User: The target is a homeodomain-like protein from Blyttiomyces helicus, possibly a single domain of it: MAIPEDTPLYDVLAPAEVQTCSALRIQPELYLHIKERVLSEVPKSRFKKVDTKKWFRIDVNKVGVLYDWFRFLGWIPSDDEWTLP

The starting binder is a nanobody, numbered sequentially rather than by an antibody scheme: EVQLVESGGGLVQPGGSLRLSCAASGVTSSSNVMGWFRQAPGKGREFVATHLSLPGITRTNYADSVKGRFTISRDNAGNSVYLQMNSLRAEDTAVYYCLFFDVDPSRPGEKKYYWGQGTQVTVSS

The two are predicted to dock like this:
Amino acid sequence: MAIPEDTPLYDVLAPAEVQTCSALRIQPELYLHIKERVLSEVPKSRFKKVDTKKWFRIDVNKVGVLYDWFRFLGWIPSDDEWTLP
Amino acid sequence: EVQLVESGGGLVQPGGSLRLSCAASGVTSSSNVMGWFRQAPGKGREFVATHLSLPGITRTNYADSVKGRFTISRDNAGNSVYLQMNSLRAEDTAVYYCLFFDVDPSRPGEKKYYWGQGTQVTVSS
């Protein structure tokens, strides 16, 4: 089900993010919350997919899909890429 | 490639103020997180503050230990980030690192994280 173009915050998402929200049936505001929470944690500590599933009160399968996508995008590093200056 | 230039660190007495600056160059994405982390001697990296910038939306986030004392902001172009630090305490002593984190989904496989070299903040009487 496609996200309607008049949905709040629709215009701030990239096309791929709109497609992902539609596929997962999540609102852009929730997606942005998940994005901010997960990506703000990356520089703070190492975590795994299973950890992220505990952070939100939504379907754990949706969180897992977002985790895998963020890994594909290069936002979540592999275990041997976690670095700090 | 993104490069970060930090400034504004120094020595200050407890209760004093400092303003940190970080200028980013080579930025190709308006969708990013900029922010500040710190590391005290013998300790791990600690989150301080972040500023998320997306078209038409911003969000700030602060560590509990700095809420009400520190303020993160950006210039109008969004390529510089600032940390106003008020009511400084001895426990704020650390090297402060600027972060640039590219959150644009359109370029998979490109480097997403950049860190500055750090600026020393020392709070001592």

Where does it sit?

Reply: All structures and binding effects here are computed, not measured. The nanobody's CDR3 loop lies against target Lys35, Leu39 and Trp75, CDR2 reaches target Val12 and Glu36, and the framework covers target Pro43, Lys44, Leu84 and Pro85. Each design is compared with the template, the best binder so far.

User: Binder Arg59, in CDR2, forms a salt bridge with target Glu36. What does lysine in its place do?

Reply: The calculation hardly distinguishes them, so the template stays. Lysine still rests against target Glu36 but forms no salt bridge, suggesting that this pairing contributes little.

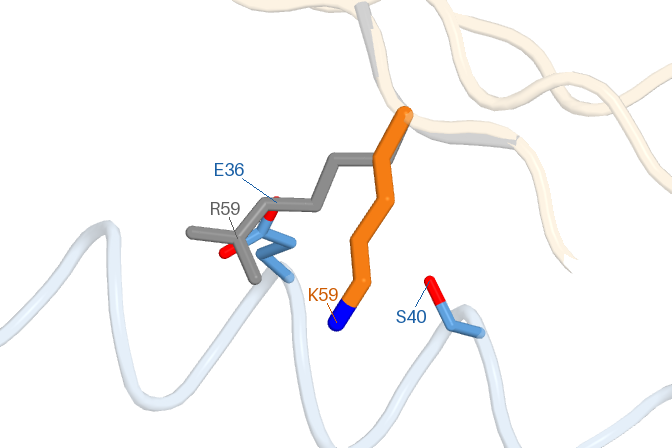
Lysine in place of Arg59 near target Glu36 and Ser40, with the old binder overlaid on the new pose, the old side chain gray, the new orange and target residues blue. Only one of the repeated predictions is pictured each time, with dashes for its possible hydrogen bonds; the description keeps to bonds found in a majority of the models.

User: And tyrosine in place of Arg59, removing the charge facing target Glu36?

Reply: Predicted binding is essentially unchanged, and arginine stays. Tyrosine only grazes target Leu32, so even direct contact with Glu36 seems dispensable here.

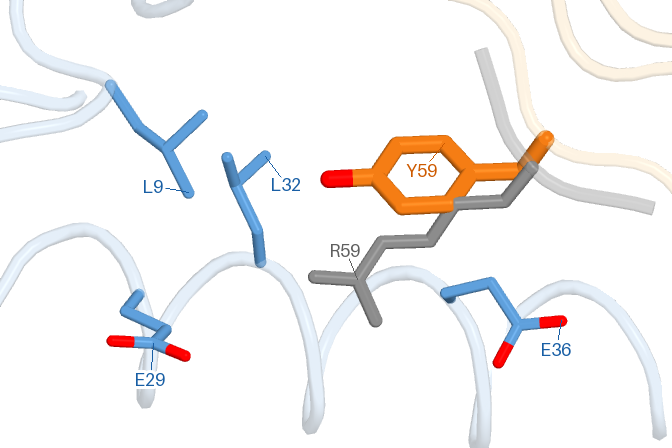
Tyrosine in place of Arg59, with target Leu9, Glu29, Leu32 and Glu36.

User: Binder Lys112, in CDR3, lies against target Gly74 and Trp75. What about phenylalanine there?

Reply: It is predicted to destabilize the complex severely and is dropped. No reliable binding arrangement emerges, so contacts cannot explain the loss. A rigid ring may be a poor replacement for a flexible chain whose charged tip can stay in water.

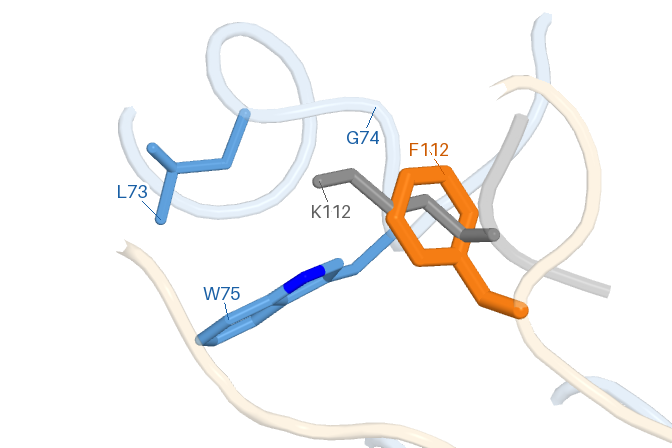
Phenylalanine in place of Lys112, with target Leu73, Gly74 and Trp75.

User: How about isoleucine in place of CDR3's Phe101, which touches target Leu39 and Trp75?

Reply: It scores above the template and replaces it. Isoleucine only brushes target Val42, while binder Phe37 and Arg45 gain contacts with target Trp82 and lose others at Lys44 and Pro43. The gain may come from the binder settling differently, since the local contacts do not explain it.

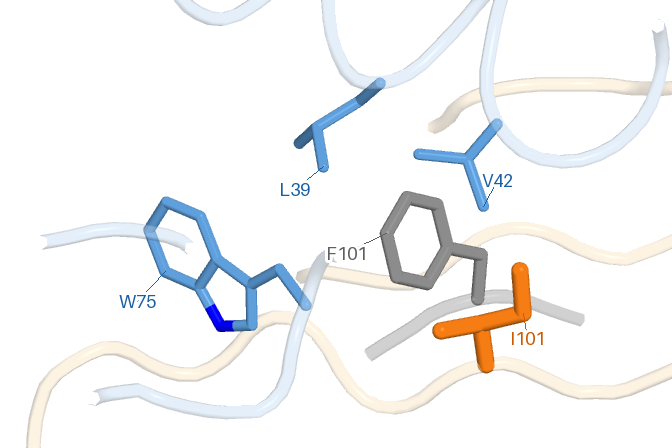
Isoleucine in place of Phe101, with target Leu39, Val42 and Trp75.

User: With Ile101 just brushing target Val42, what does tyrosine in its place do?

Reply: It is predicted to weaken binding greatly, so isoleucine stays. Tyrosine contacts target Leu39, Val42 and Trp75 and hydrogen bonds to the Trp75 backbone, but binder Phe47, Leu52 and Ile57 lose contacts. Accommodating its hydroxyl may pull the binder out of position elsewhere.

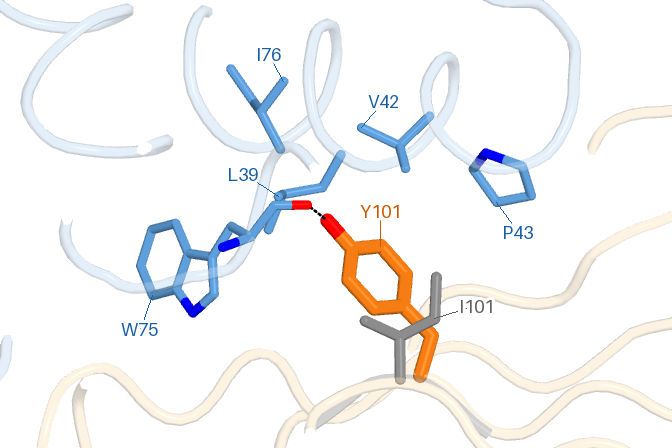
Tyrosine in place of Ile101, with target Leu39, Val42, Pro43, Trp75 and Ile76.

User: What about serine in place of Arg59, the binder's salt bridge partner for target Glu36?

Reply: It scores level with the template and is not adopted. Serine hydrogen bonds to target Glu36 instead. With long, aromatic and small side chains all tolerated, this position appears undemanding.

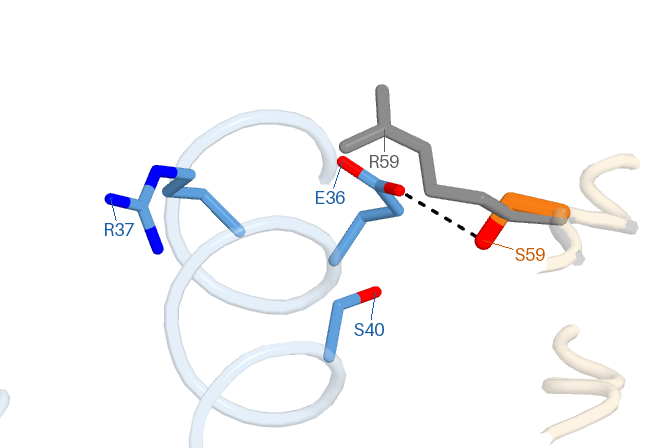
Serine in place of Arg59, with target Glu36, Arg37 and Ser40.

User: Nearby in CDR2, Ile57 rests on target Leu32 and Glu36. How does arginine fare there?

Reply: It is predicted to strengthen binding, giving a new template with Arg57 and Ile101. Arginine keeps both contacts and adds one with target His33, a salt bridge with Glu36 and a hydrogen bond to the Glu29 backbone. Its long stem and positive tip probably suit this mix of nonpolar and acidic surface.

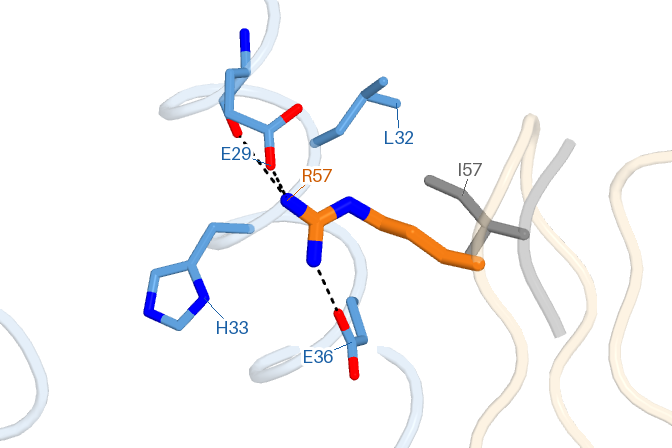
Arginine in place of Ile57, with target Glu29, Leu32, His33 and Glu36.

User: CDR3's Tyr113 hydrogen bonds to the backbone of target Trp75 and touches Pro77 and Leu84. What about arginine in its place?

Reply: The calculation disfavors it, and tyrosine stays. Arginine retains only the contact with target Pro77, while binder Arg59 and Asn61 lose target Ser40. A ring with a hydroxyl probably suits this patch by offering both nonpolar surface and a hydrogen bond.

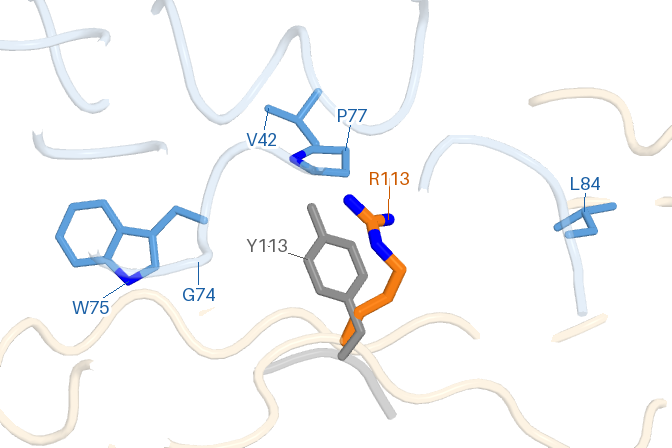
Arginine in place of Tyr113, with target Val42, Gly74, Trp75, Pro77 and Leu84.

User: And asparagine in place of Arg57, which spans target Glu29, Leu32, His33 and Glu36?

Reply: That is expected to hurt, so arginine remains. Asparagine makes only a hydrogen bond to target Glu36. Short and neutral, it presumably cannot replace arginine's reach along the helix or its salt bridge.

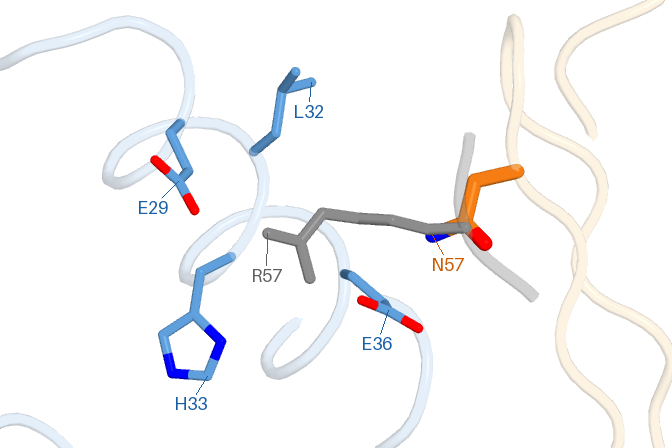
Asparagine in place of Arg57, with target Glu29, Leu32, His33 and Glu36.

User: Binder Leu52, in CDR2, leans on target Glu36. Does valine in its place matter?

Reply: The predicted effect is negligible, and leucine stays. Valine meets target Leu39 and Ser40 instead, while binder Arg59 loses its salt bridge and gains a hydrogen bond to target Ser40. These exchanges may simply balance.

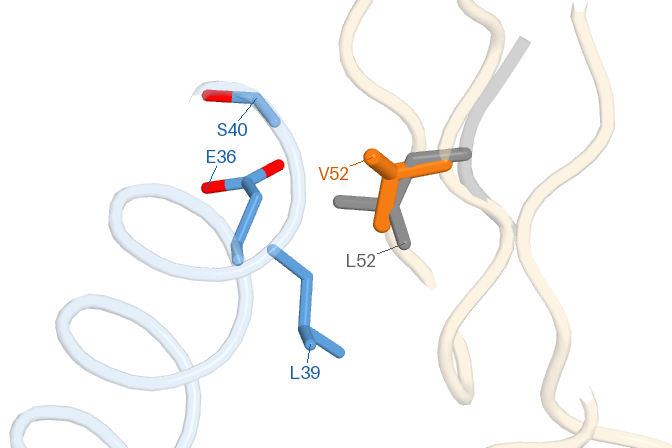
Valine in place of Leu52, with target Glu36, Leu39 and Ser40.

User: What about histidine in place of CDR3's Leu99, which just grazes target Pro43?

Reply: It scores below the template and is set aside. Histidine has no persistent contact with the target. So small a contact change explains little, though a polar ring might disturb the binder's own packing at the base of CDR3.

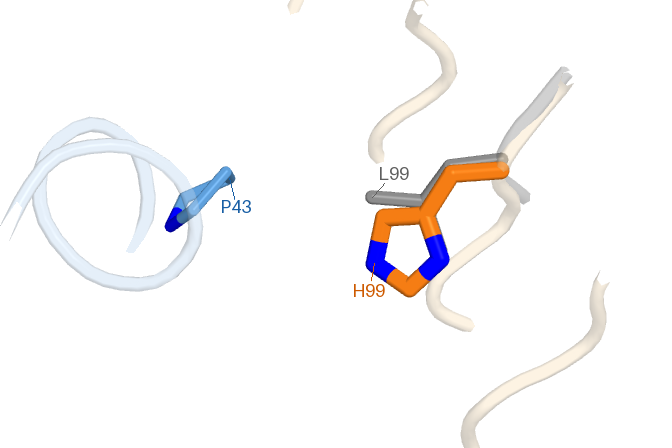
Histidine in place of Leu99, with target Pro43.

User: Pro105, in CDR3, nestles among target Ala14, Glu17, Trp69 and Trp75. What happens with glutamine there?

Reply: The calculation is indifferent, so proline stays. Glutamine gives up that packing, but its backbone hydrogen bonds to target Trp75, as binder Asp102 loses its own such bond. The loop seems able to rearrange and compensate.

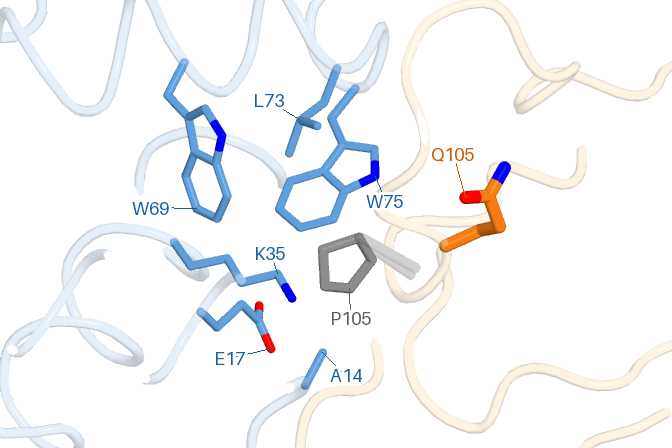
Glutamine in place of Pro105, with target Ala14, Glu17, Lys35, Trp69, Leu73 and Trp75.

User: In the same loop, Val103 touches target Lys35, Leu39 and Trp75, and its backbone hydrogen bonds to Lys35. What about asparagine in its place?

Reply: This substitution is predicted to destabilize the complex, and valine is kept. The backbone bond and the contact with target Leu39 survive, but packing against Lys35 and Trp75 disappears. A polar amide probably fits poorly among these largely nonpolar surfaces.

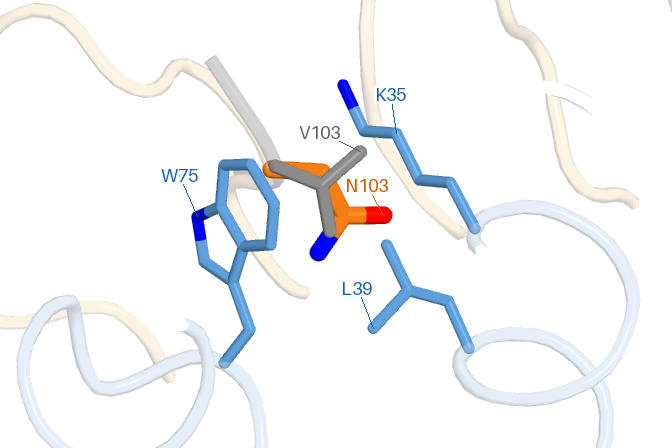
Asparagine in place of Val103, with target Lys35, Leu39 and Trp75.

User: How does methionine fare in place of CDR2's Pro55, which sits against target Val12?

Reply: It is expected to hurt, leaving the template unchanged. Methionine still touches target Val12, but binder Arg57 loses its hold on target Glu29 and Leu32. Proline's rigidity may help shape the loop that positions the arginine.

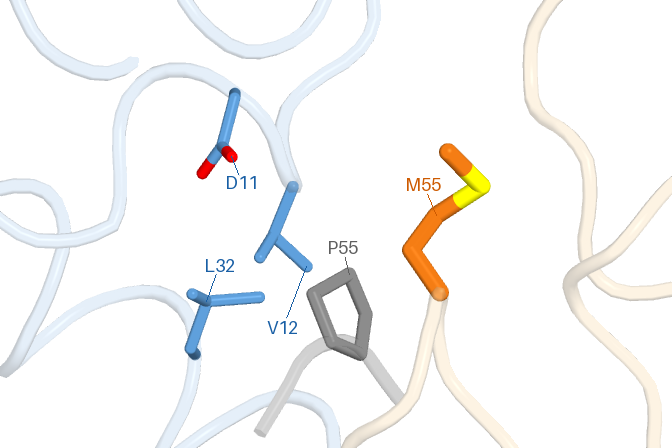
Methionine in place of Pro55, with target Asp11, Val12 and Leu32.

User: Its neighbor Leu54 contacts target Lys35 and Glu36. What about phenylalanine there?

Reply: The two score about equally, and leucine stays. The ring keeps those contacts and adds target Leu32 and Leu39, but binder Arg57 loses target Glu29 and His33. One residue's gain may be offset by the other's loss.

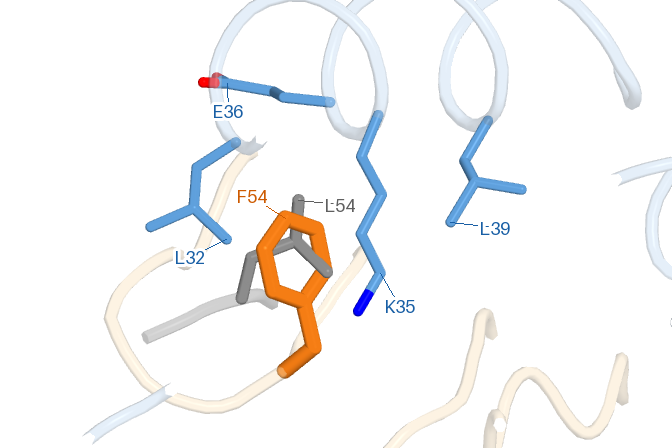
Phenylalanine in place of Leu54, with target Leu32, Lys35, Glu36 and Leu39.

User: In the current template, Ile101 only skims target Pro43. What does tryptophan in its place do?

Reply: It is predicted to stabilize the complex and joins Arg57 in the new template. Tryptophan spans target Leu39, Val42, Pro43 and Trp75, and binder Tyr62 gains a backbone hydrogen bond to target Lys44. The broad ring plausibly covers this hydrophobic patch well. Size alone is not the explanation, since isoleucine scores above phenylalanine and tyrosine, although those comparisons lack Arg57.

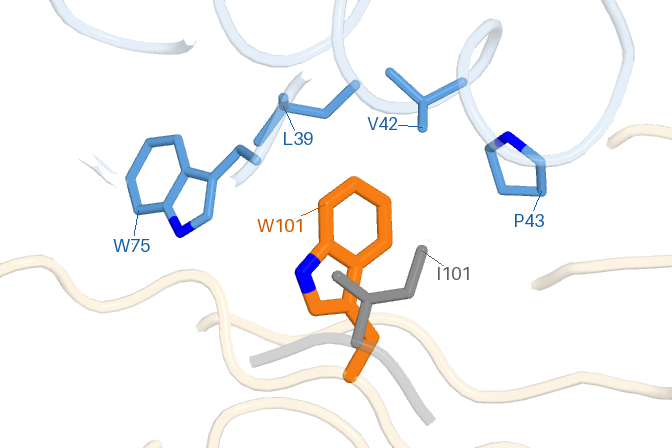
Tryptophan in place of Ile101, with target Leu39, Val42, Pro43 and Trp75.

User: And glycine in place of CDR3's Ser106, which lightly touches target Ala14 and Pro15?

Reply: Predicted binding hardly moves, and serine stays. Glycine makes no lasting contact with the target, suggesting that this edge of the interface matters little.

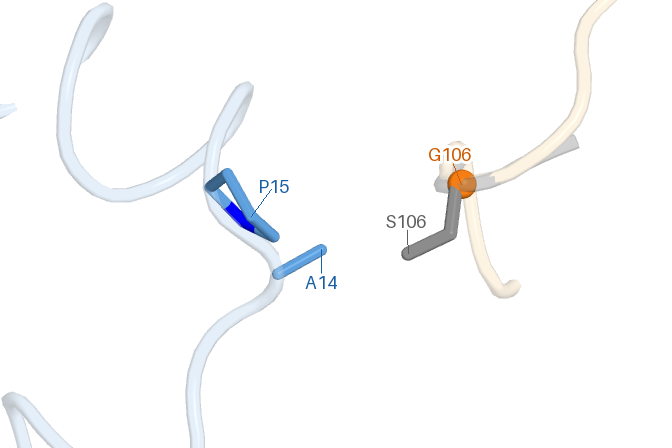
Glycine in place of Ser106, with target Ala14 and Pro15.

User: With Trp101 present, binder Arg57 forms salt bridges with target Glu29 and Glu36 and lies along Leu32 and His33. How does asparagine in its place fare now?

Reply: It is again disfavored by the calculation, so arginine stays. Asparagine makes only faint contact with target Leu32, His33 and Glu36. A loss in both backgrounds supports the inference that length and positive charge matter here.

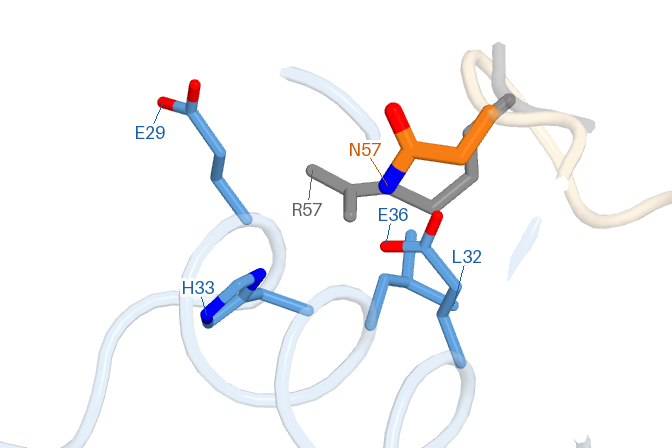
Asparagine in place of Arg57, with target Glu29, Leu32, His33 and Glu36.

User: Which design comes out on top?

Reply: The one with arginine in place of Ile57 and tryptophan in place of the original Phe101. It scores far above the starting nanobody, and its interface is predicted with confidence. Its sequence is: EVQLVESGGGLVQPGGSLRLSCAASGVTSSSNVMGWFRQAPGKGREFVATHLSLPGRTRTNYADSVKGRFTISRDNAGNSVYLQMNSLRAEDTAVYYCLFWDVDPSRPGEKKYYWGQGTQVTVSS

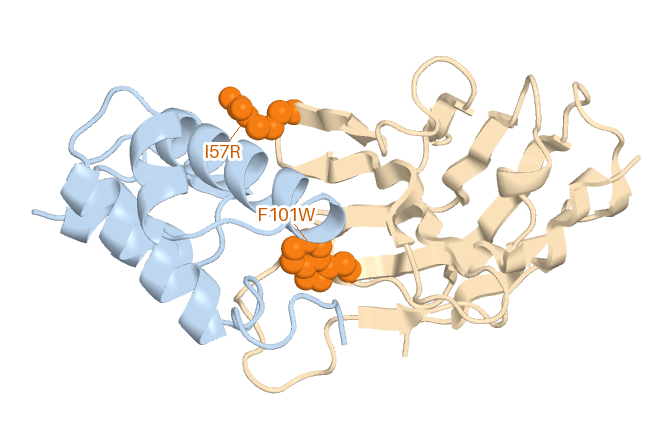
The whole final complex, with the target pale blue, the binder pale orange and side chains that differ from the start as orange spheres.

User: So what does this target want from a binder?

Reply: The predictions favor nonpolar cover over target Leu39, Val42, Pro43 and Trp75, supplied by binder Trp101 and Val103. They also favor a long, positive side chain at binder position 57, reaching target Glu29 and Glu36 across Leu32 and His33. Binder Tyr113 is worth keeping for its packing near target Leu84 and its hydrogen bond to the target backbone, as are Pro55 and Leu99, perhaps for the binder's own shape. Binder positions 52, 54, 59, 105 and 106 tolerate the substitutions tried without gaining from them.

The calculation disfavors phenylalanine at binder position 112 and tyrosine at 101 most strongly, and also asparagine at 57 or 103, histidine at 99, methionine at 55 and arginine at 113. Extra contacts at one residue are no guarantee of better predicted binding, especially when others lose theirs.